Target, a DUF3781 domain-containing protein from Prevotella: MIIEKLCYTELVYDRINRKLGLHLSPHEIESFVSEIIESTDDAHIQKRGKNYYVTNDAAHVRIRVNSFKYGVITVDII

Starting nanobody: QVQLQESGGGLVQPGGSLRLSCAASGRSVSTYSMSWFRQAPGKEREFVAVAFRGGGGTFYADSVQGRFTVSRDDAKNTVYLQMNSLKPEDTAVYYCAIARRGFEGKYIDYWGQGTQVTVSS

Co-folded model of the target and the binder:
């Protein structure tokens, strides 16, 4: 559901690479985000205000997605 | 303190296979992500694959997806990289790495010494 609607701006790819400390291509970033969301139990996907927060402890990341337009905002290391 | 020891590198023809191993000593790695990076001559070190902690799955760089398989055996404190359908562009020093947070770059807690893989006809 969320995965099928995700969208990315050009600037978010650079932001995600900076946050992760990597040099992934846009395709690799989209694959990473999709795989994390797909593998995250619904109980760890929380809506707070305008955003979904997808928390995956096994992968050490939290992904923030706008809940109306499904724009990927950022990825944080946790 | 953790020490990482890679093995299994070598010279192989294009289309061939190799299996790399990385054994950790000093403490259990079950709560760490275990990953592989590689560095070709004249290039920056690049991410190859990660096996997340706690059975959280795996993730691969596009350049190796479908050809390489990362796995871990926490009872043996070891991560593996099965490399199939090897190409000359896979030639690099391969490094094992572990991290308690994240899985890459500046978040790596310990690095191995590296093992050379050369794919040449």
């Amino acid at each position: 559901m969320i995965i099928e609607k995700l969208c990315y701006t050009e600037l978010v790819y650079d932001r995600i690479n900076r946050k992760l400390g990597l040099h992934l291509s846009p395709h690799e970033i989209e694959s990473f985000v999709s795989e994390i969301i797909e593998s995250t139990d619904d109980a760890h996907i929380q809506k707070r205000g305008k955003n979904y927060y997808v928390t995956n402890d096994a992968a050490h990341v939290r992904i923030r997605v706008n809940s109306f337009k499904y724009g990927v905002i950022t990825v944080d290391i946790i | 303190q953790v020490q990482l020891q890679e093995s299994g590198g070598g010279l192989v023809q294009p289309g061939g296979s190799l299996r790399l191993s990385c054994a950790a000593s000093g403490r259990s790695v079950s709560t760490y992500s275990m990953s592989w990076f590689r560095q070709a001559p004249g290039k920056e070190r690049e991410f190859v694959a990660v096996a997340f902690r706690g059975g959280g799955g795996t993730f691969y760089a596009d350049s190796v997806q479908g050809r390489f398989t990362v796995s871990r055996d926490d009872a043996k404190n070891t991560v593996y990289l099965q490399m199939n359908s090897l190409k000359p562009e896979d030639t690099a020093v391969y490094y094992c790495a572990i991290a308690r947070r994240g899985f890459e770059g500046k978040y790596i807690d310990y690095w191995g010494q590296g093992t050379q893989v050369t794919v040449s006809s």

The site combines the target's hydrophobic Leu20, Leu22, Phe32 and Ile77 with polar neighbours such as Glu35 and His60. The binder meets it mainly through CDR2 and CDR3. Numbering is sequential along each chain, not by antibody convention, and all mutations are in the binder. Every structure and binding outcome here is predicted rather than measured.

Step 1. Taken on its own, p.Ser28Thr appears binding-neutral in the prediction. Neither side chain at this CDR1 position keeps contact with the target, and the starting design remains the incumbent.

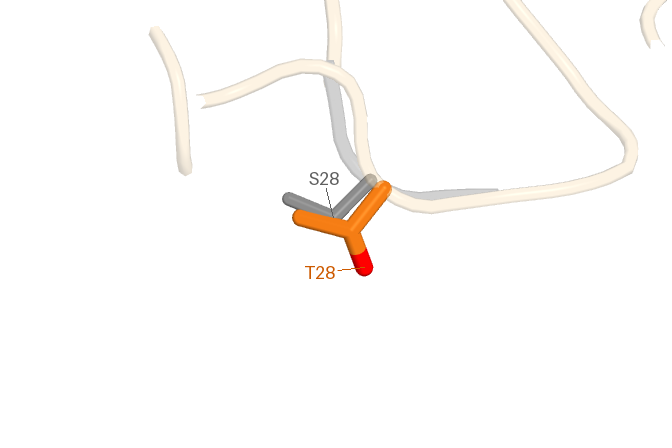
The p.Ser28Thr site, old side chain gray and new orange, with no target residue (blue in close-ups) near enough to draw. In every panel, a dashed line is a polar contact in that particular model; the text follows the consensus of the predictions, so the two can differ.

Step 2. The variant with p.Gly57Phe, p.Gly102Trp and p.Glu104Phe is modelled to bind more favorably than the incumbent. Phe57 reaches target Glu35, Ile36 and Ser39, where glycine had no lasting contact. Gly102 only grazed the target, whereas Trp102 lies against target Leu20, Leu22, Phe32, Val61 and Ile77 and hydrogen-bonds to the Leu20 backbone. Phe104 keeps the glutamate's contacts with target Gly21 and Leu22, though not Leu20. Covering hydrophobic surface probably outweighs the loss of binder Ser33's hydrogen bond to target His60. All three mutations carry forward, their separate shares unknown.

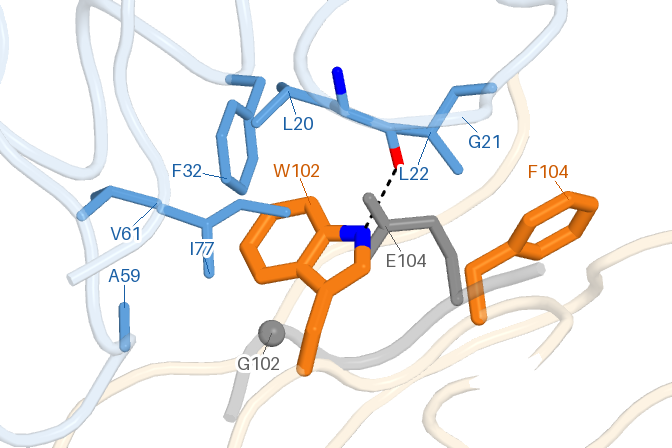
Mutations p.Gly102Trp and p.Glu104Phe beside target Leu20, Leu22, Phe32 and Ile77.

Step 3. Combining p.Arg53Leu, p.Phe59Arg and p.Arg100Tyr is predicted to reduce affinity sharply, and no reliable pose emerges. Leucine cannot reproduce Arg53's hydrogen bonds to target Asp57 and His60, and arginine brings charge where Phe59 met target Leu24 and Phe32. Either could contribute.

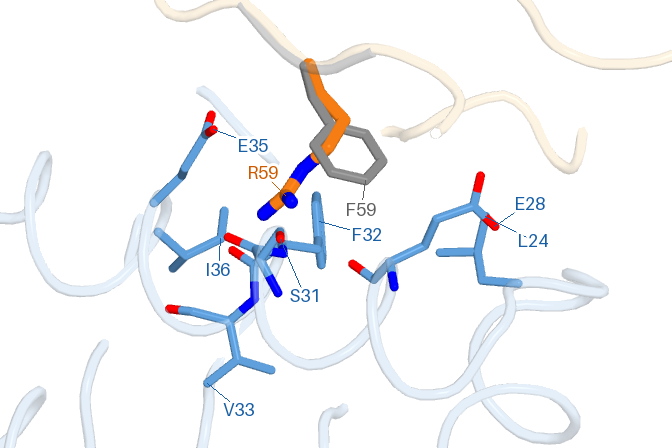
Mutation p.Phe59Arg overlaid on the earlier pose, near target Leu24, Glu28 and Phe32.

Step 4. If p.Gly105Ala is introduced, the computed verdict is impaired binding, with an uncertain pose. Gly105 has no stable target contact, so contacts do not explain this. CDR3 may need glycine's backbone freedom.

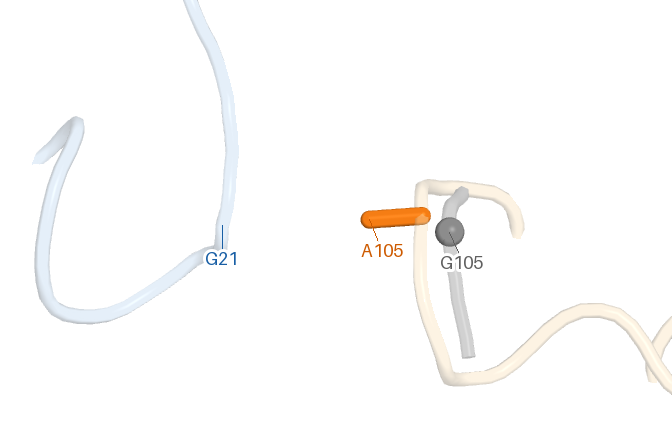
Mutation p.Gly105Ala near target Gly21.

Step 5. For p.Phe57Asn, p.Phe59Leu and p.Arg100Ser, predicted affinity declines steeply. The binder cannot be placed with confidence, plausibly because both CDR2 rings that lay along the target's Glu28 to Ser39 stretch are gone.

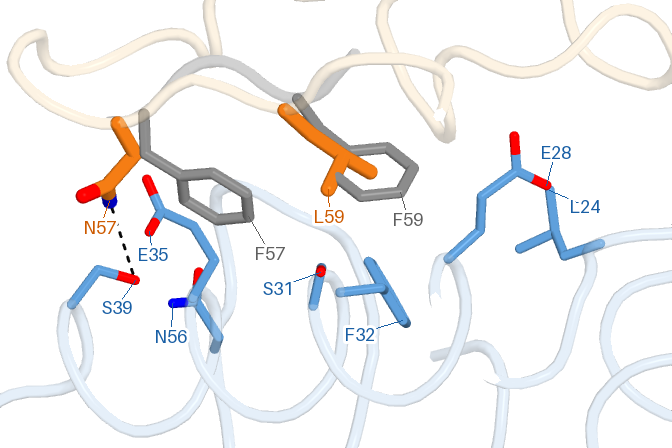
Mutations p.Phe59Leu and p.Phe57Asn beside target Phe32, Glu35 and Ser39.

Step 6. The modelled outcome of p.Arg53Gln for target engagement is an improvement, and it joins the incumbent. Glutamine keeps the hydrogen bond to target His60 and bonds to the target backbone at Ala58 instead of Asp57. A shorter, neutral side chain that still makes hydrogen bonds seems to fit this polar edge better.

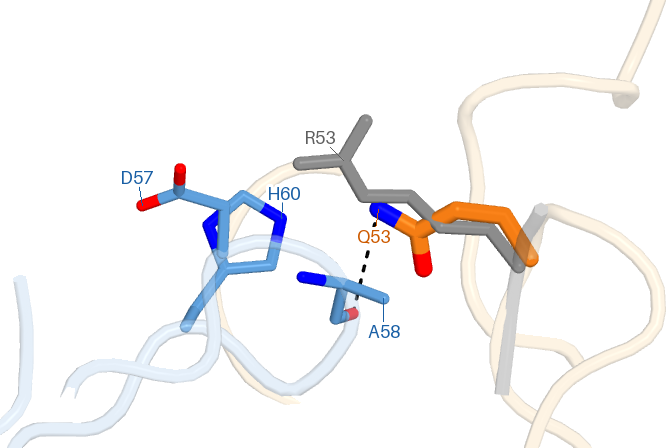
Mutation p.Arg53Gln with target Asp57, Ala58 and His60.

Step 7. Taken together, p.Met34Leu, p.Arg100Gly and p.Gly105Ala appear to disfavor predicted binding strongly. Position 100 loses its backbone hydrogen bond to target His60, perhaps because glycine loosens the loop. Positions 34 and 105 stay off the target, although Ala105 was already unfavorable alone.

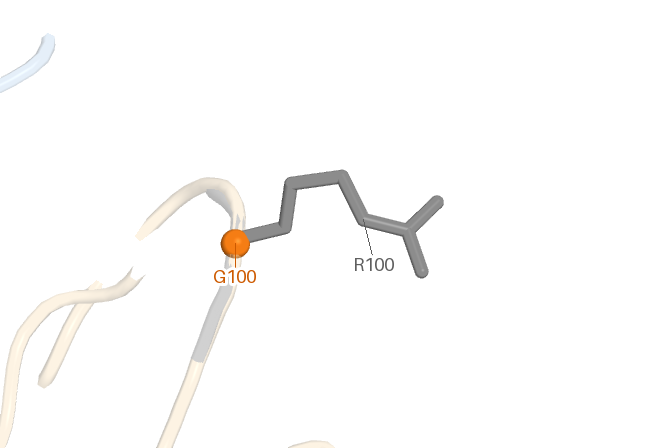
Mutation p.Arg100Gly, with no target residue close enough to draw.

Step 8. In the modelled complex, the variant with p.Ser33Met, p.Phe52Ser and p.Tyr107Ser binds far more favorably than the incumbent, and replaces it. Met33 rests on target His60, which Ser33 no longer reached. Ser52 trades the ring's contacts with target Phe32 and Ala59 for a hydrogen bond to the Ala58 backbone, while Ser107 gives up target Ile77. Binder framework residues Phe37 and Phe47 now reach target Leu22. Removing two bulky rings may let the binder settle closer, but no mutation can be credited alone.

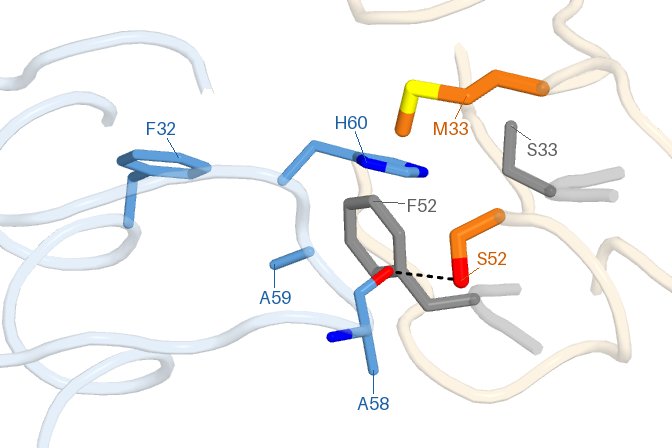
Mutations p.Phe52Ser and p.Ser33Met with target Phe32, Ala58, Ala59 and His60.

Step 9. The set p.Gln53Leu, p.Gly56Leu and p.Phe57Ser is predicted to reduce affinity greatly, leaving the pose unresolved. Likely costs are Gln53's hydrogen bond to target His60 and Phe57's packing, now against target Phe32, Ile36 and Ala59.

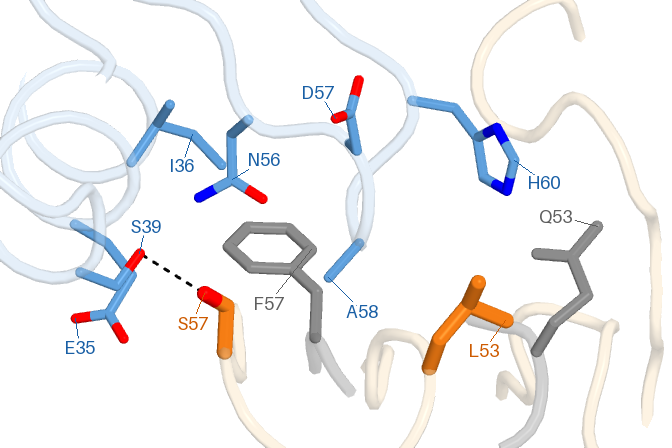
Mutations p.Phe57Ser and p.Gln53Leu near target Ile36, Ala58 and His60.

Step 10. With p.Phe57Tyr, p.Phe59Asn and p.Phe104Leu, the computed verdict is severe impairment, without a dependable pose. Asparagine probably cannot replace Phe59's broad face on target Ser31, Phe32 and Glu35. The ring that Phe104 laid on target Lys19 and Ile77 also goes.

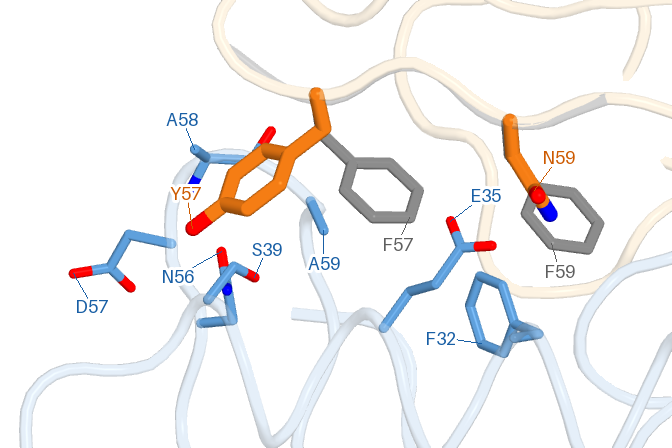
Mutations p.Phe57Tyr and p.Phe59Asn overlaid on the earlier pose, near target Phe32, Glu35 and Ala59.

Step 11. For p.Arg101Phe, p.Trp102Ser and p.Phe104Trp, expected affinity declines. Trp104 takes over Trp102's whole hydrophobic patch and its hydrogen bond, which in the incumbent goes to the target's Ala59 backbone. Yet position 101 loses target Ile77 and Ile78, and the backbone bond to target Leu20 passes from binder Phe103 to Gly105. The patch seems to attract tryptophan, but delivering it from another loop position may carry a cost.

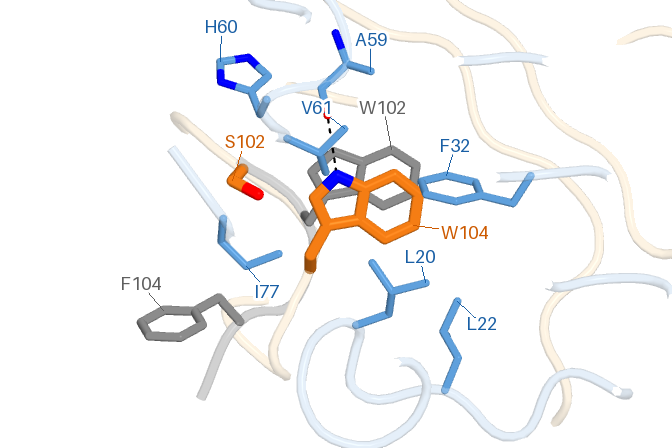
Mutations p.Phe104Trp and p.Trp102Ser, the old binder overlaid on the new pose, with target Leu20, Phe32 and Val61.

Step 12. The predicted outcome of p.Ser52Arg, p.Gln53Gly and p.Trp102Gly is a large loss of binding. Arg52 retains the bond to the target's Ala58 backbone, but Gly53 loses target His60 and Gly102 only brushes the surface. The pose shifts, and binder Phe103 and Phe104 cover part of the vacated patch, apparently too little to compensate.

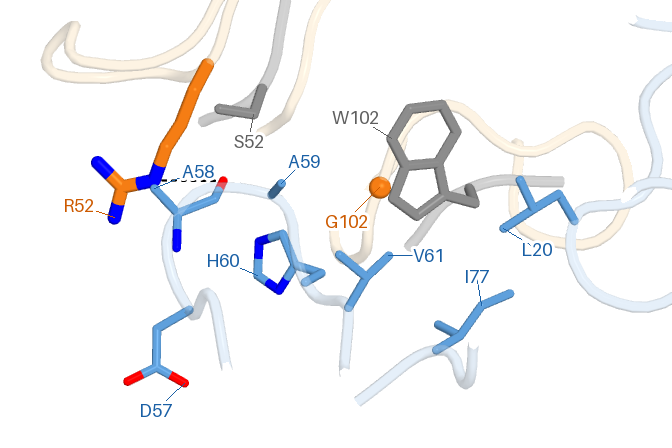
Mutations p.Trp102Gly and p.Ser52Arg with target Leu20, Ala58, Val61 and Ile77.

Step 13. As a group, p.Thr58Arg, p.Phe59Ile and p.Arg101Trp appear to disfavor modelled binding heavily, and no trustworthy pose results. Thr58 hardly touched the target, so suspicion falls more on replacing Phe59 at target Phe32 or Arg101 along target His60, Ile77 and Ile78.

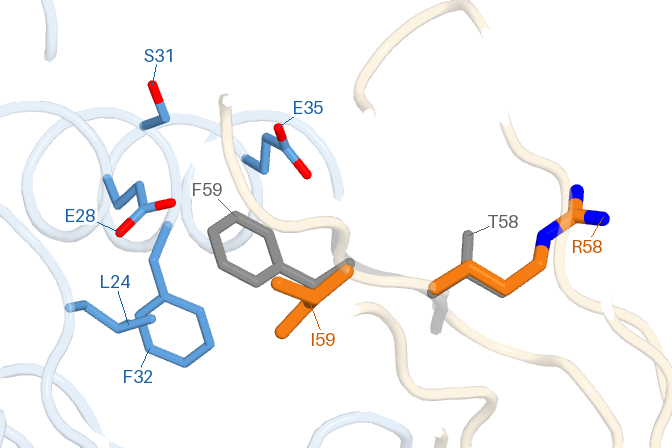
Mutations p.Phe59Ile and p.Thr58Arg overlaid on the earlier pose, near target Ser31, Phe32 and Glu35.

Step 14. The variant with p.Ser52Thr, p.Gly56Glu and p.Gly105Ser is computed to bind far less favorably than the incumbent, with no settled placement. Ser52 and Gly56 both sit by target Ala58, where larger side chains may crowd, and glutamate could be repelled by target Asp57.

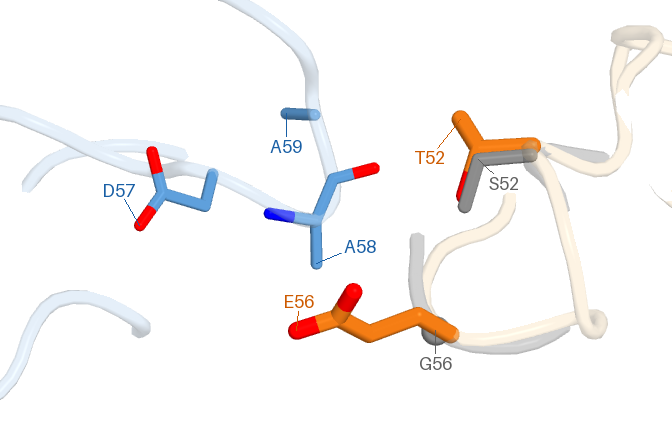
Mutations p.Ser52Thr and p.Gly56Glu overlaid on the earlier pose, beside target Asp57, Ala58 and Ala59.

Step 15. Combining p.Ser52Thr, p.Gly56Ile and p.Phe59Leu is predicted to reduce affinity markedly. Without a credible pose the cause is uncertain, but bulk is again added near target Ala58, this time uncharged, and a ring on target Phe32 is removed.

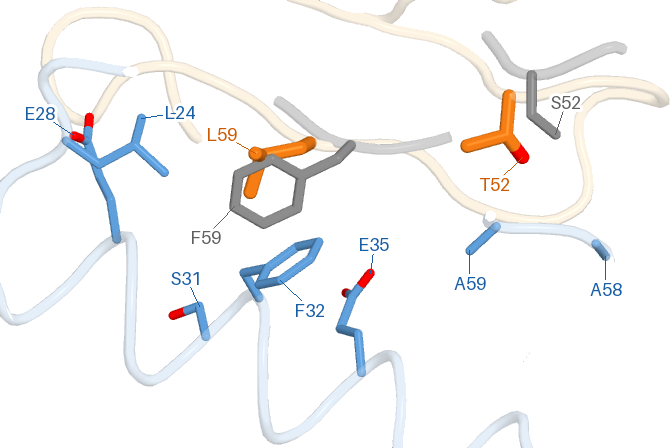
Mutations p.Phe59Leu and p.Ser52Thr with target Phe32, Glu35 and Ala58.

Step 16. If p.Phe57Trp, p.Phe59Trp and p.Trp102Glu are introduced, the predicted verdict is major impairment, and the binder's position is undetermined. Glutamate would put charge on the hydrophobic patch that Trp102 covered, while two larger rings may not fit around target Phe32.

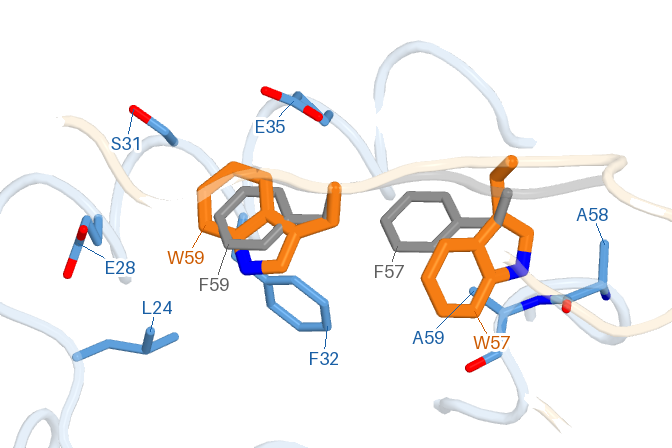
Mutations p.Phe57Trp and p.Phe59Trp overlaid on the earlier pose, near target Phe32, Glu35 and Ala59.

Step 17. For p.Ser52Val, p.Phe59Trp and p.Phe103Thr, computed affinity falls sharply, with no clear pose. Valine lacks a hydroxyl to offer the target's Ala58 backbone, and threonine would cover less of target Gly21 and Leu22 than Phe103 did. The bulk of Trp59 may add to the cost.

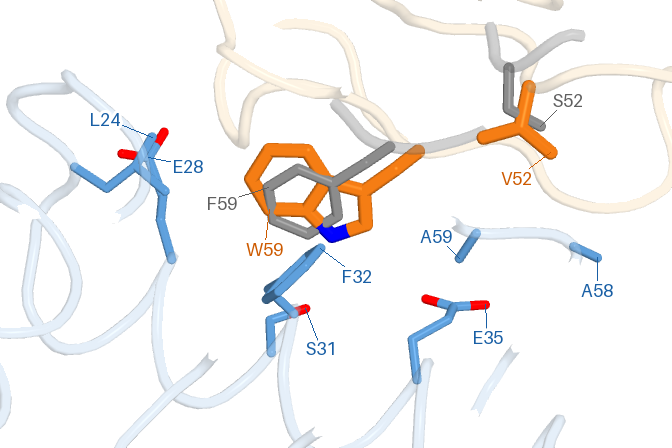
Mutations p.Phe59Trp and p.Ser52Val with target Ser31, Phe32 and Ala58.

Step 18. The modelled outcome of p.Gly56Gln, p.Phe57Tyr and p.Thr58Ser is a heavy loss of binding. No reliable pose shows why. Gln56 may crowd target Ala58, or Tyr57's hydroxyl may sit poorly among target Phe32, Ile36 and Ala59.

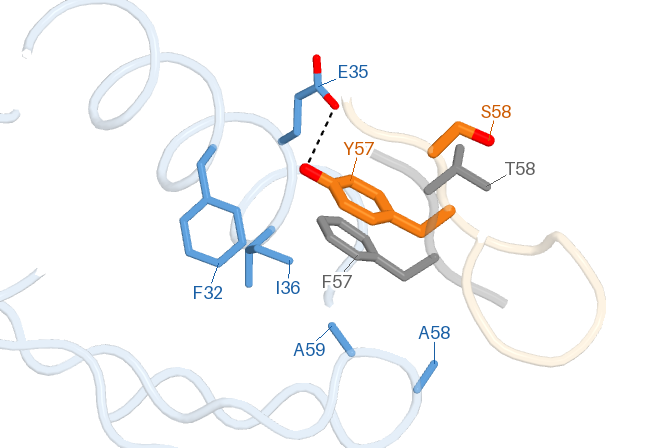
Mutations p.Phe57Tyr and p.Thr58Ser beside target Phe32, Glu35 and Ile36.

The best design is the incumbent from step 8, predicted to bind far better than the start through a confidently modelled interface. It carries p.Ser33Met, p.Phe52Ser, p.Arg53Gln, p.Gly57Phe, p.Gly102Trp, p.Glu104Phe and p.Tyr107Ser.

Final sequence: QVQLQESGGGLVQPGGSLRLSCAASGRSVSTYMMSWFRQAPGKEREFVAVASQGGGFTFYADSVQGRFTVSRDDAKNTVYLQMNSLKPEDTAVYYCAIARRWFFGKSIDYWGQGTQVTVSS

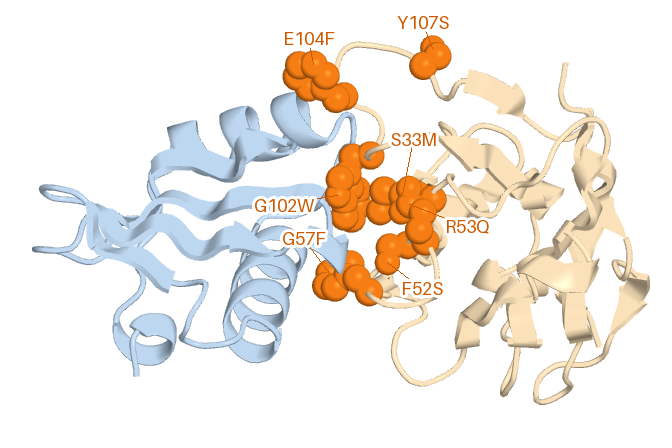
The whole final complex, target pale blue and binder pale orange, with side chains that differ from the start as orange spheres.

The predictions favor an aromatic core. Binder Trp102 covers target Leu20, Leu22, Phe32, Val61 and Ile77, supported by binder Arg101, Phe103 and Phe104, while binder Phe57 and Phe59 lie on the target helix around Phe32. From the framework, Phe37 and Phe47 meet target Leu22, and Asp62 hydrogen-bonds to target His27. At the target's Ala58 to His60 edge, the favored binder residues are a small hydroxyl at 52, a neutral amide at 53 and methionine at 33.

The predictions argue against alanine at binder position 105. They also disfavor adding bulk at 52 or 56, removing hydrogen bonding at 53, moving or removing Trp102, and replacing Phe57 or Phe59, even with other aromatics. Those changes were only tried alongside others, so their individual costs remain inferences.